The starting design is a nanobody that sits against its target, a DUF1905 domain-containing protein from Actinomycetes, using all three CDRs and part of its framework. The structures and outcomes described here are all computational predictions, and none has been measured.

Target sequence: MAEFEVDAPLWLTDNGSWVFLSLPFDLADEIDDLTRGRQGGFGSVRVEVTLGPSTWRTSLFPAKAQETYVLPVKKAVRTAAGVAPGDVVHVRLRLVDA

Starting nanobody: EVQLVESGGGLVQAGGSLGLSCSASGLIFSNNMMGWYRQAPGKQREFVARIDVDGDTLYADTVKGRFTISRDNAKNTVYLQMNSLKPEDTAVYYCSSLDSDIDIYWGQGTLVTVSS

Numbering is sequential along each chain, without an antibody scheme. The nanobody's Met33 and Leu98 pack against the target's Trp18 and Phe42, which project from loops, and reach its strand residues Phe20 and Phe61, respectively. Framework Tyr37 and CDR2 Arg50 hydrogen-bond to the target backbone at Phe42 and Pro62. This design is the current lead, and every substitution is made in the nanobody.

Trial 1 is N31L+D54L. In CDR1, Asn31 rests on target Ser17 and makes a backbone hydrogen bond to Trp18, while CDR2 Asp54 lies near the like-charged target Asp14. Predicted binding is sharply reduced. No reliable pose emerges, so any relief of repulsion is apparently outweighed, perhaps because leucine suits these polar surroundings poorly.

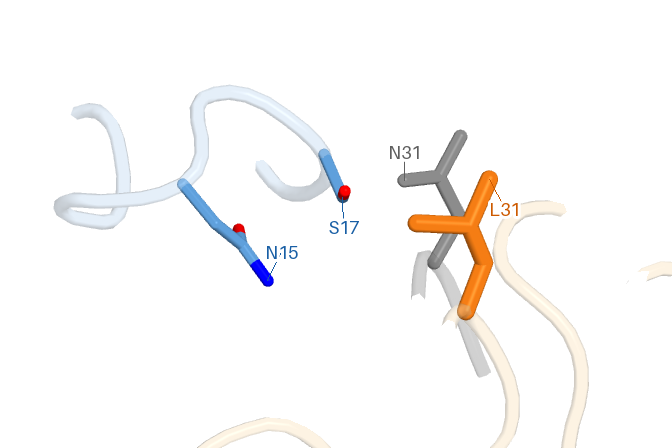
N31L beside target Asn15 and Ser17, with the old side chain gray, the new one orange and target residues blue. In every panel, a dashed line is a polar contact in that particular model; the text follows the consensus of the predictions, so the two can differ.

Trial 2, D54N+T57F+S97N, neutralizes Asp54 and replaces Thr57 and Ser97, which graze target Lys64 and Phe42, respectively. Predicted affinity is lower. The model cannot place the nanobody with confidence, leaving the cause open.

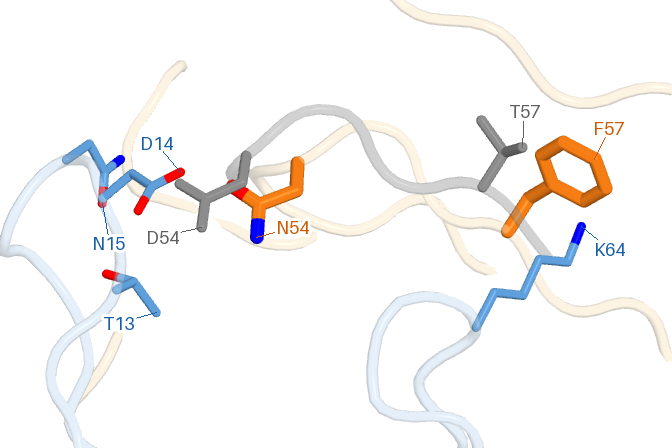
D54N and T57F with target Thr13, Asp14, Asn15 and Lys64.

Trial 3 is M33K+V53L+I102P. Met33 touches the target's Trp18, Phe20 and Phe42; Val53 its Thr13, Asn15 and Trp18; and Ile102 its Trp18 and Pro72. The set is predicted to diminish binding greatly. The pose is uncertain, but burying a lysine among aromatic rings could be costly, and proline may distort CDR3.

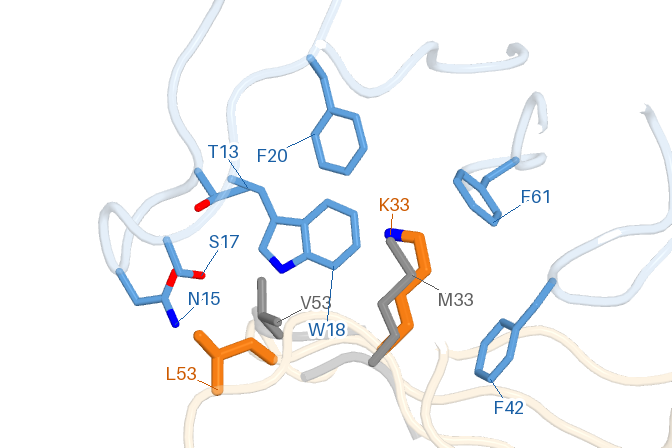
V53L and M33K, overlaid on the earlier pose, near target Trp18, Phe20 and Phe42.

In trial 4, V53A+L58Y+D99T changes Val53 again, along with Leu58, which lies on target Pro62, and Asp99, which brushes target Trp18. Predicted binding is reduced, with no dependable pose. Alanine may leave too little side chain against the target's Trp18 loop.

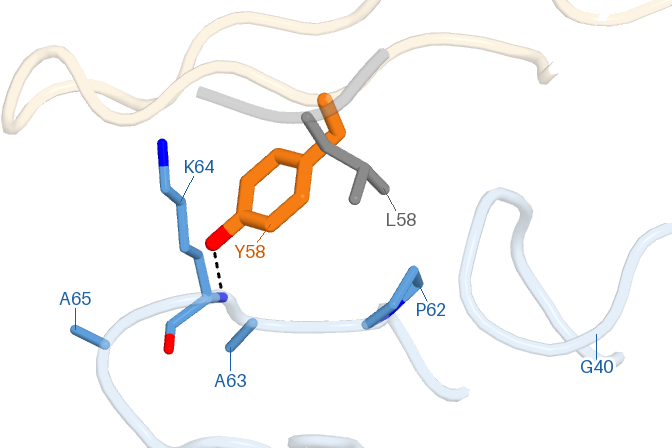
L58Y with target Gly40, Pro62 and Lys64.

Trial 5, M34L+R50L+D54N, alters Met34, at the fringe of target Phe42, and Asp54, as well as Arg50, which packs on that ring and bonds to the target's Pro62 backbone. Predicted affinity is much lower. No convincing complex forms, plausibly because leucine cannot supply arginine's side-chain hydrogen bond.

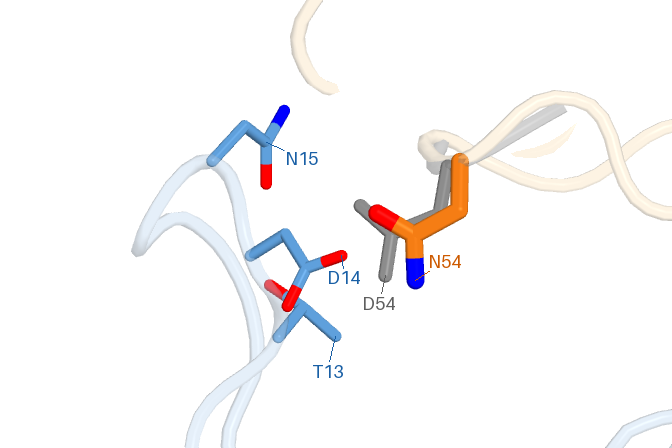
D54N, overlaid on the earlier pose, beside target Thr13, Asp14 and Asn15.

Trial 6 is D54N+L98K+S100R. Besides Asp54, it replaces CDR3 Leu98, nestled among target Trp18, Phe42 and Phe61, and Ser100, which leans on the same tryptophan. Predicted binding is strongly reduced and the placement is unresolved. Positive charges probably fit this hydrophobic patch badly.

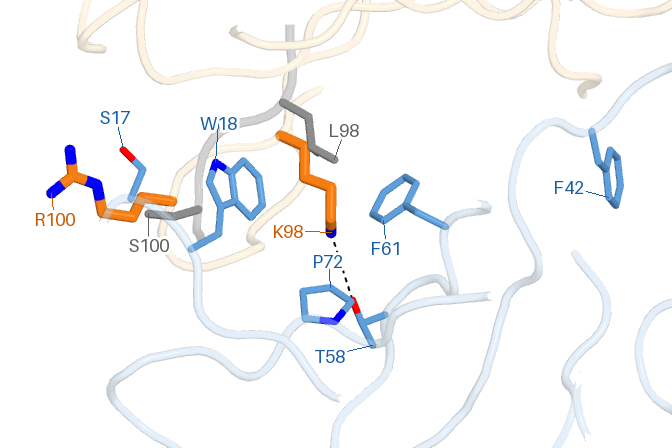
L98K and S100R with target Trp18, Phe42 and Phe61.

Trial 7, G35A+L58K, enlarges Gly35, which just reaches target Phe42, and puts a charge in place of Leu58 on target Pro62. The pair is predicted to diminish binding. Without a trustworthy pose, I can only suspect crowding at 35 or poorer nonpolar packing at 58.

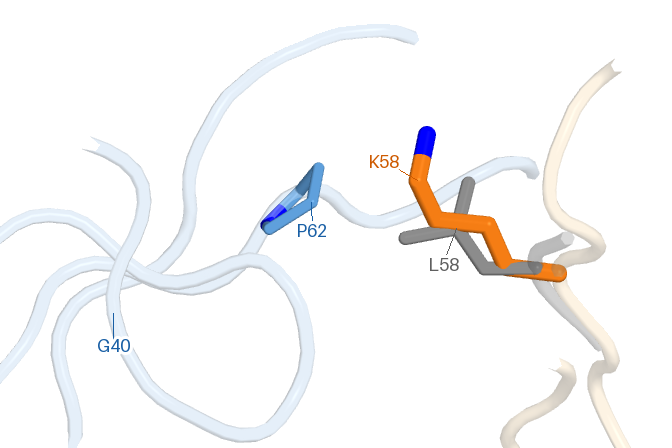
L58K near target Gly40 and Pro62.

Trial 8, R50I+V53I+L58F, changes the CDR2 residues lying on the target's Phe42, Trp18 and Pro62, respectively. Predicted affinity falls steeply, and no pose is well supported. The loss of Arg50, shared with trial 5, is a reasonable suspect.

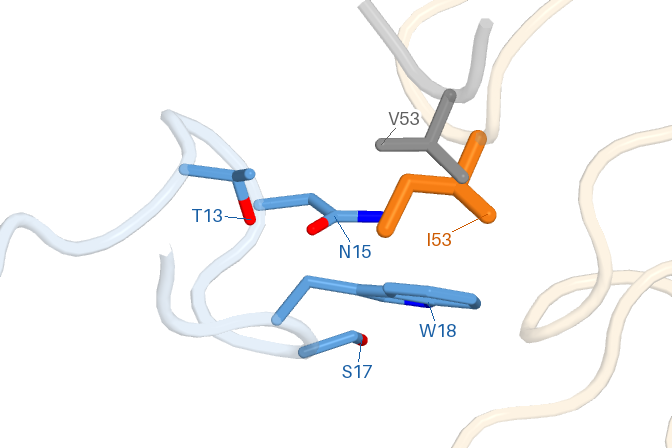
V53I with target Thr13, Asn15, Ser17 and Trp18.

Trial 9 is N31Y+S100P+I102M. All three original residues contact target Trp18, with Asn31 also on its Ser17 and Ile102 on its Pro72. Predicted binding is improved, and this becomes the current lead. Tyr31 and Pro100 keep their predecessors' contacts and Met102 additionally reaches target Phe61, though Val53 leaves target Asn15. Flexible methionine may fill the aromatic patch better and proline may steady CDR3, but their contributions cannot be separated from the tyrosine's.

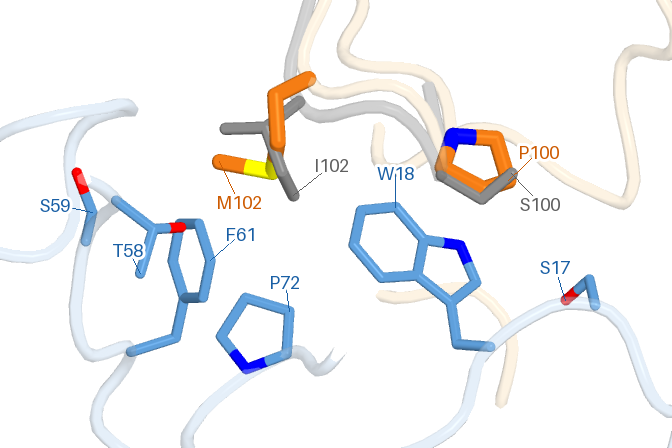
I102M and S100P with target Ser17, Trp18, Phe61 and Pro72.

Trial 10, Y59I+S96L+L98Q, replaces Tyr59, which has no persistent target contact, Ser96 on target Phe42, and Leu98 in the aromatic patch. Predicted affinity is far lower, with no reliable placement. Glutamine brings polarity among the rings, and leucine may be too large at 96.

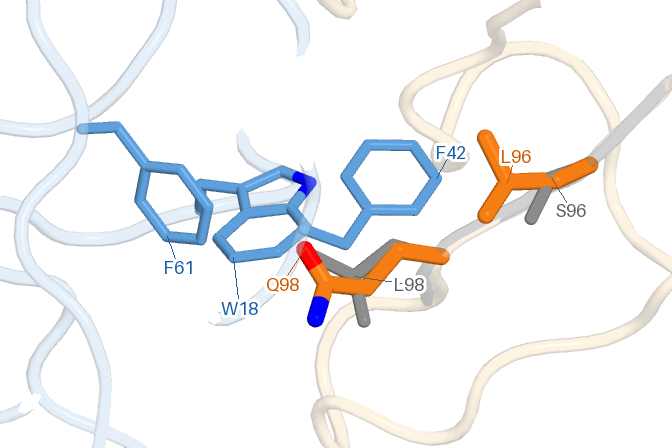
L98Q and S96L, overlaid on the earlier pose, with target Trp18, Phe42 and Phe61.

Trial 11 is Y31Q+L58K. Tyr31 contacts target Ser17 and Trp18, and Leu58 now touches target Gly40 as well as Pro62. These substitutions are predicted to diminish binding severely. The pose is again uncertain; lysine at 58 recurs from trial 7, but losing the tyrosine ring may also matter.

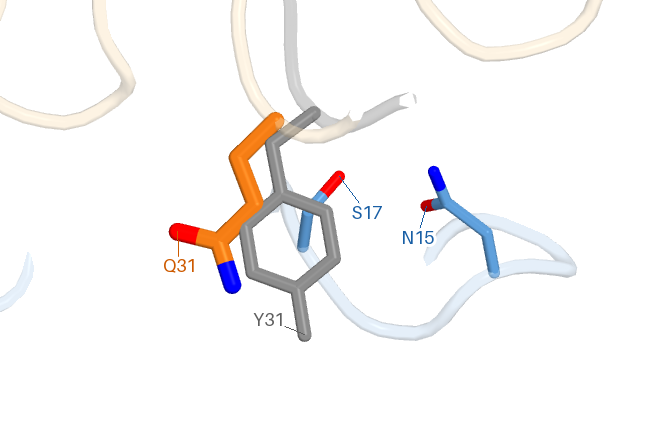
Y31Q beside target Asn15 and Ser17.

Trial 12, M34Y+L58G+S97T, removes the Leu58 side chain from target Gly40 and Pro62 and changes Met34 and Ser97, both marginal to target Phe42. Predicted binding is reduced. None of the new residues holds a steady contact. Although Pro100 gains target Ser17, Phe47 and Arg50 let go of target Gly40, and Ile104 of target Phe42, suggesting that this side of the interface loosens.

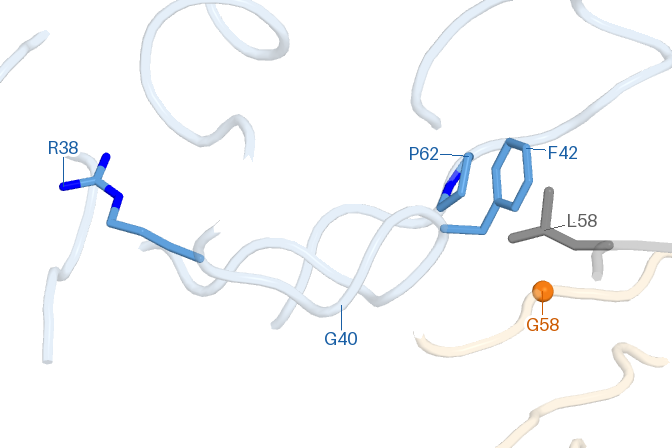
L58G with target Gly40, Phe42 and Pro62.

In trial 13, L58F+D101E, Leu58 starts on target Gly40 and Pro62, while Asp101 has no lasting contact. Predicted affinity is higher, and both substitutions enter the current lead. Phe58 packs on target Pro62 and Lys64, and Glu101 skims target Lys74, Lys75 and Ala76. Tyr37 and Phe47 gain packing on target Phe42 as Met33 loses it, Phe47 leaves target Gly40, and an Arg50 hydrogen bond moves from that glycine to the Phe42 backbone. A ring against proline and an acid near lysines could each help.

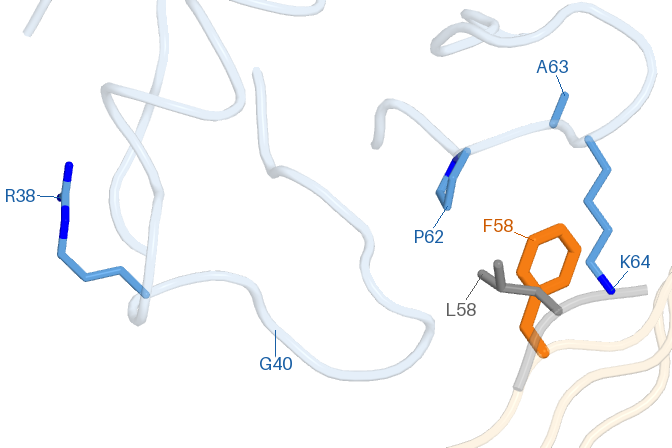
L58F with target Gly40, Pro62 and Lys64.

Trial 14 is V53I+D56E+I104Q. Val53 sits on target Trp18, Asp56 hardly reaches target Lys64 and Ala65, and Ile104 no longer has a stable contact. The combination is predicted to boost binding and becomes the current lead. Ile53 adds target Thr13, Glu56 packs on target Lys64 and bonds to its backbone, and Gln104 meets target Phe42. Tyr31 also reaches target Asn15, and Asp54 is no longer close to target Asp14. Slightly longer side chains seem to close gaps at the rim. V53I and L58F both appeared in trial 8, which strengthens the case against R50I there.

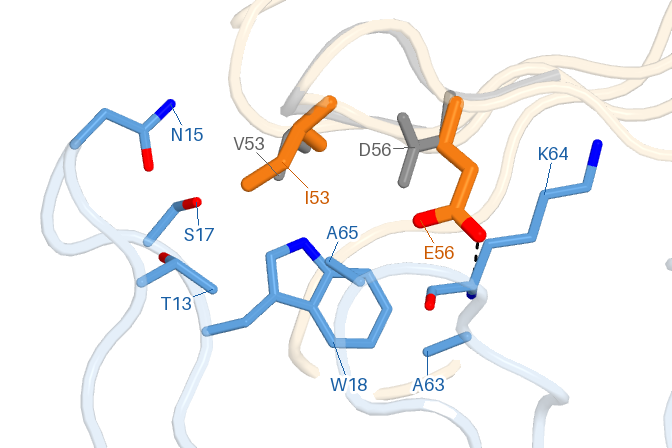
V53I and D56E with target Thr13, Trp18, Lys64 and Ala65.

Trial 15, G35S+T57E, changes Gly35 at the edge of target Phe42 and Thr57, whose backbone now bonds to target Lys64. Predicted binding is greatly reduced. Glu57 keeps that bond, Ser35 makes no steady contact, and Phe47 loses target Gly43. These small shifts do not explain so large a drop.

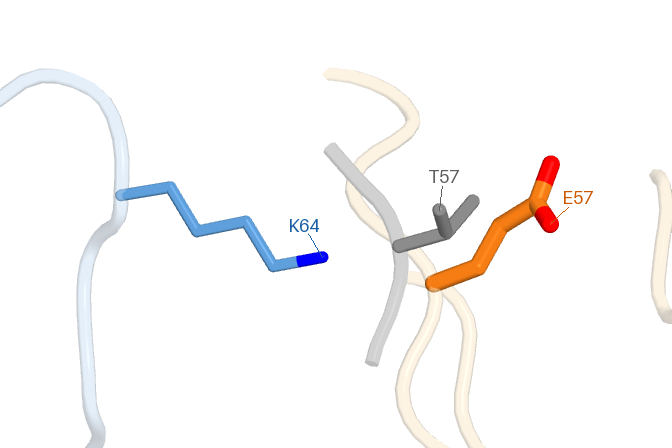
T57E beside target Lys64.

Trial 16 is S30G+F58L+S96F. Ser30 makes a backbone hydrogen bond to target Asn15, Phe58 covers target Pro62, and Ser96 touches target Phe42. Predicted affinity drops substantially, and the nanobody finds no clear pose. Earlier leads accommodated Leu58, so bulk at 96 is a likelier cause, echoing trial 10, though Gly30 may contribute.

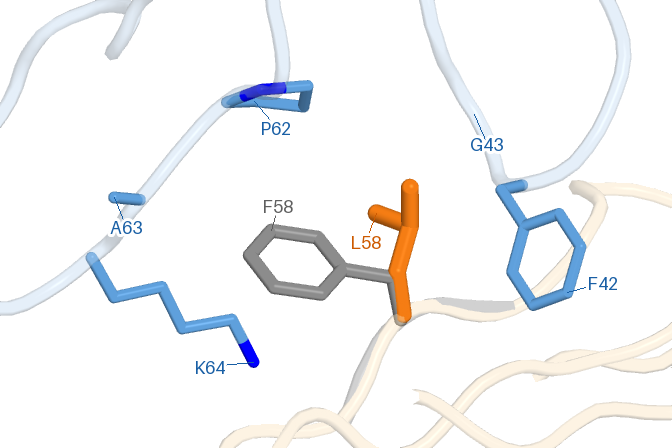
F58L, overlaid on the earlier pose, with target Pro62, Ala63 and Lys64.

Trial 17, D54V+T57E, replaces Asp54, now without a steady contact, and Thr57, bonded to target Lys64. Predicted binding is essentially unchanged, and the current lead stays. Val54 remains unengaged and Glu57 preserves the backbone bond. Unless valine masks a penalty, glutamate is tolerated at 57, which points to G35S in trial 15.

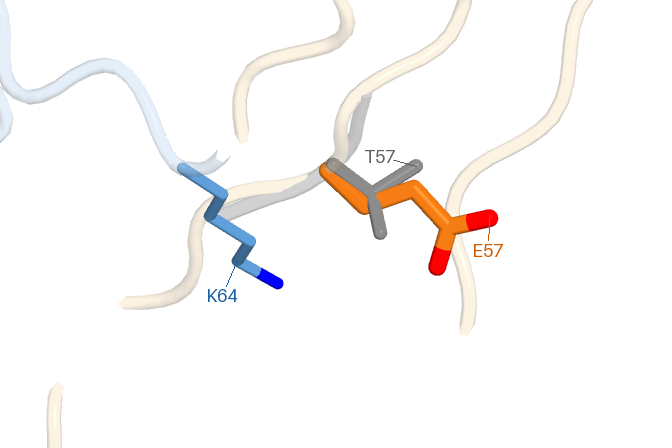
T57E with target Lys64.

Trial 18 is R50M+L98F. Arg50 bonds to the target backbone at Phe42 and Pro62 and packs on its Phe42 and Phe61, while Leu98 touches those rings and target Trp18. The pair is predicted to diminish binding heavily, leaving no credible pose. Methionine lacks arginine's hydrogen-bond donors, and phenylalanine may overfill the space at 98.

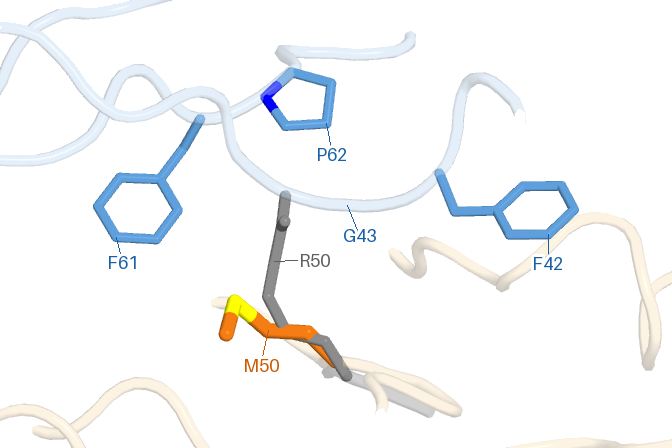
R50M with target Phe42, Gly43, Phe61 and Pro62.

The best design overall comes from trial 14 and carries N31Y+V53I+D56E+L58F+S100P+D101E+I102M+I104Q. Its predicted binding is greatly improved over the start, although the modelled interface is only moderately confident.

Final nanobody: EVQLVESGGGLVQAGGSLGLSCSASGLIFSYNMMGWYRQAPGKQREFVARIDIDGETFYADTVKGRFTISRDNAKNTVYLQMNSLKPEDTAVYYCSSLDPEMDQYWGQGTLVTVSS

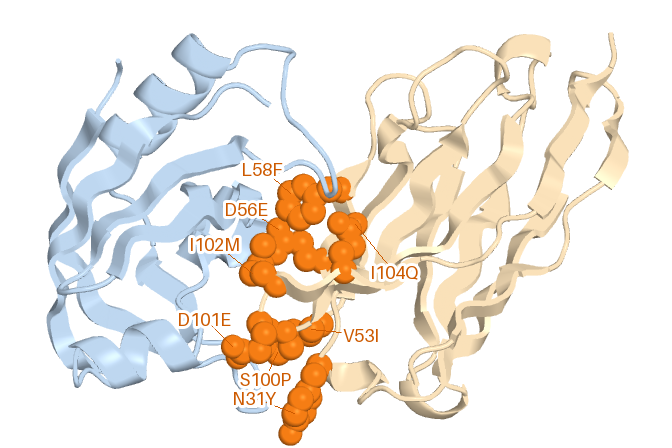
The final complex, with the target pale blue, the nanobody pale orange and side chains that differ from the start as orange spheres.

The predictions favor a binder that covers the target's Trp18, Phe42 and Phe61 with well-fitted nonpolar side chains while hydrogen-bonding to the neighboring backbone. In this nanobody, Met33, Leu98 and Met102 provide the central packing, Tyr37 and Phe47 flank target Phe42, and Arg50 supplies both packing and hydrogen bonds. At the rim, the favored combinations place Tyr31, Ile53 and Pro100 around the target's Trp18 loop, Phe58 on its Pro62, Gln104 on its Phe42 and Glu56 against its Lys64. Binder positions 54 and 57 appear more permissive.

Because substitutions were always tried together, the cautions are inferences. The predictions argue against replacing Arg50 with a nonpolar residue, putting charge at 33, charge, polarity or extra bulk at 98, lysine or glycine at 58, or anything larger in place of Gly35 and Ser96.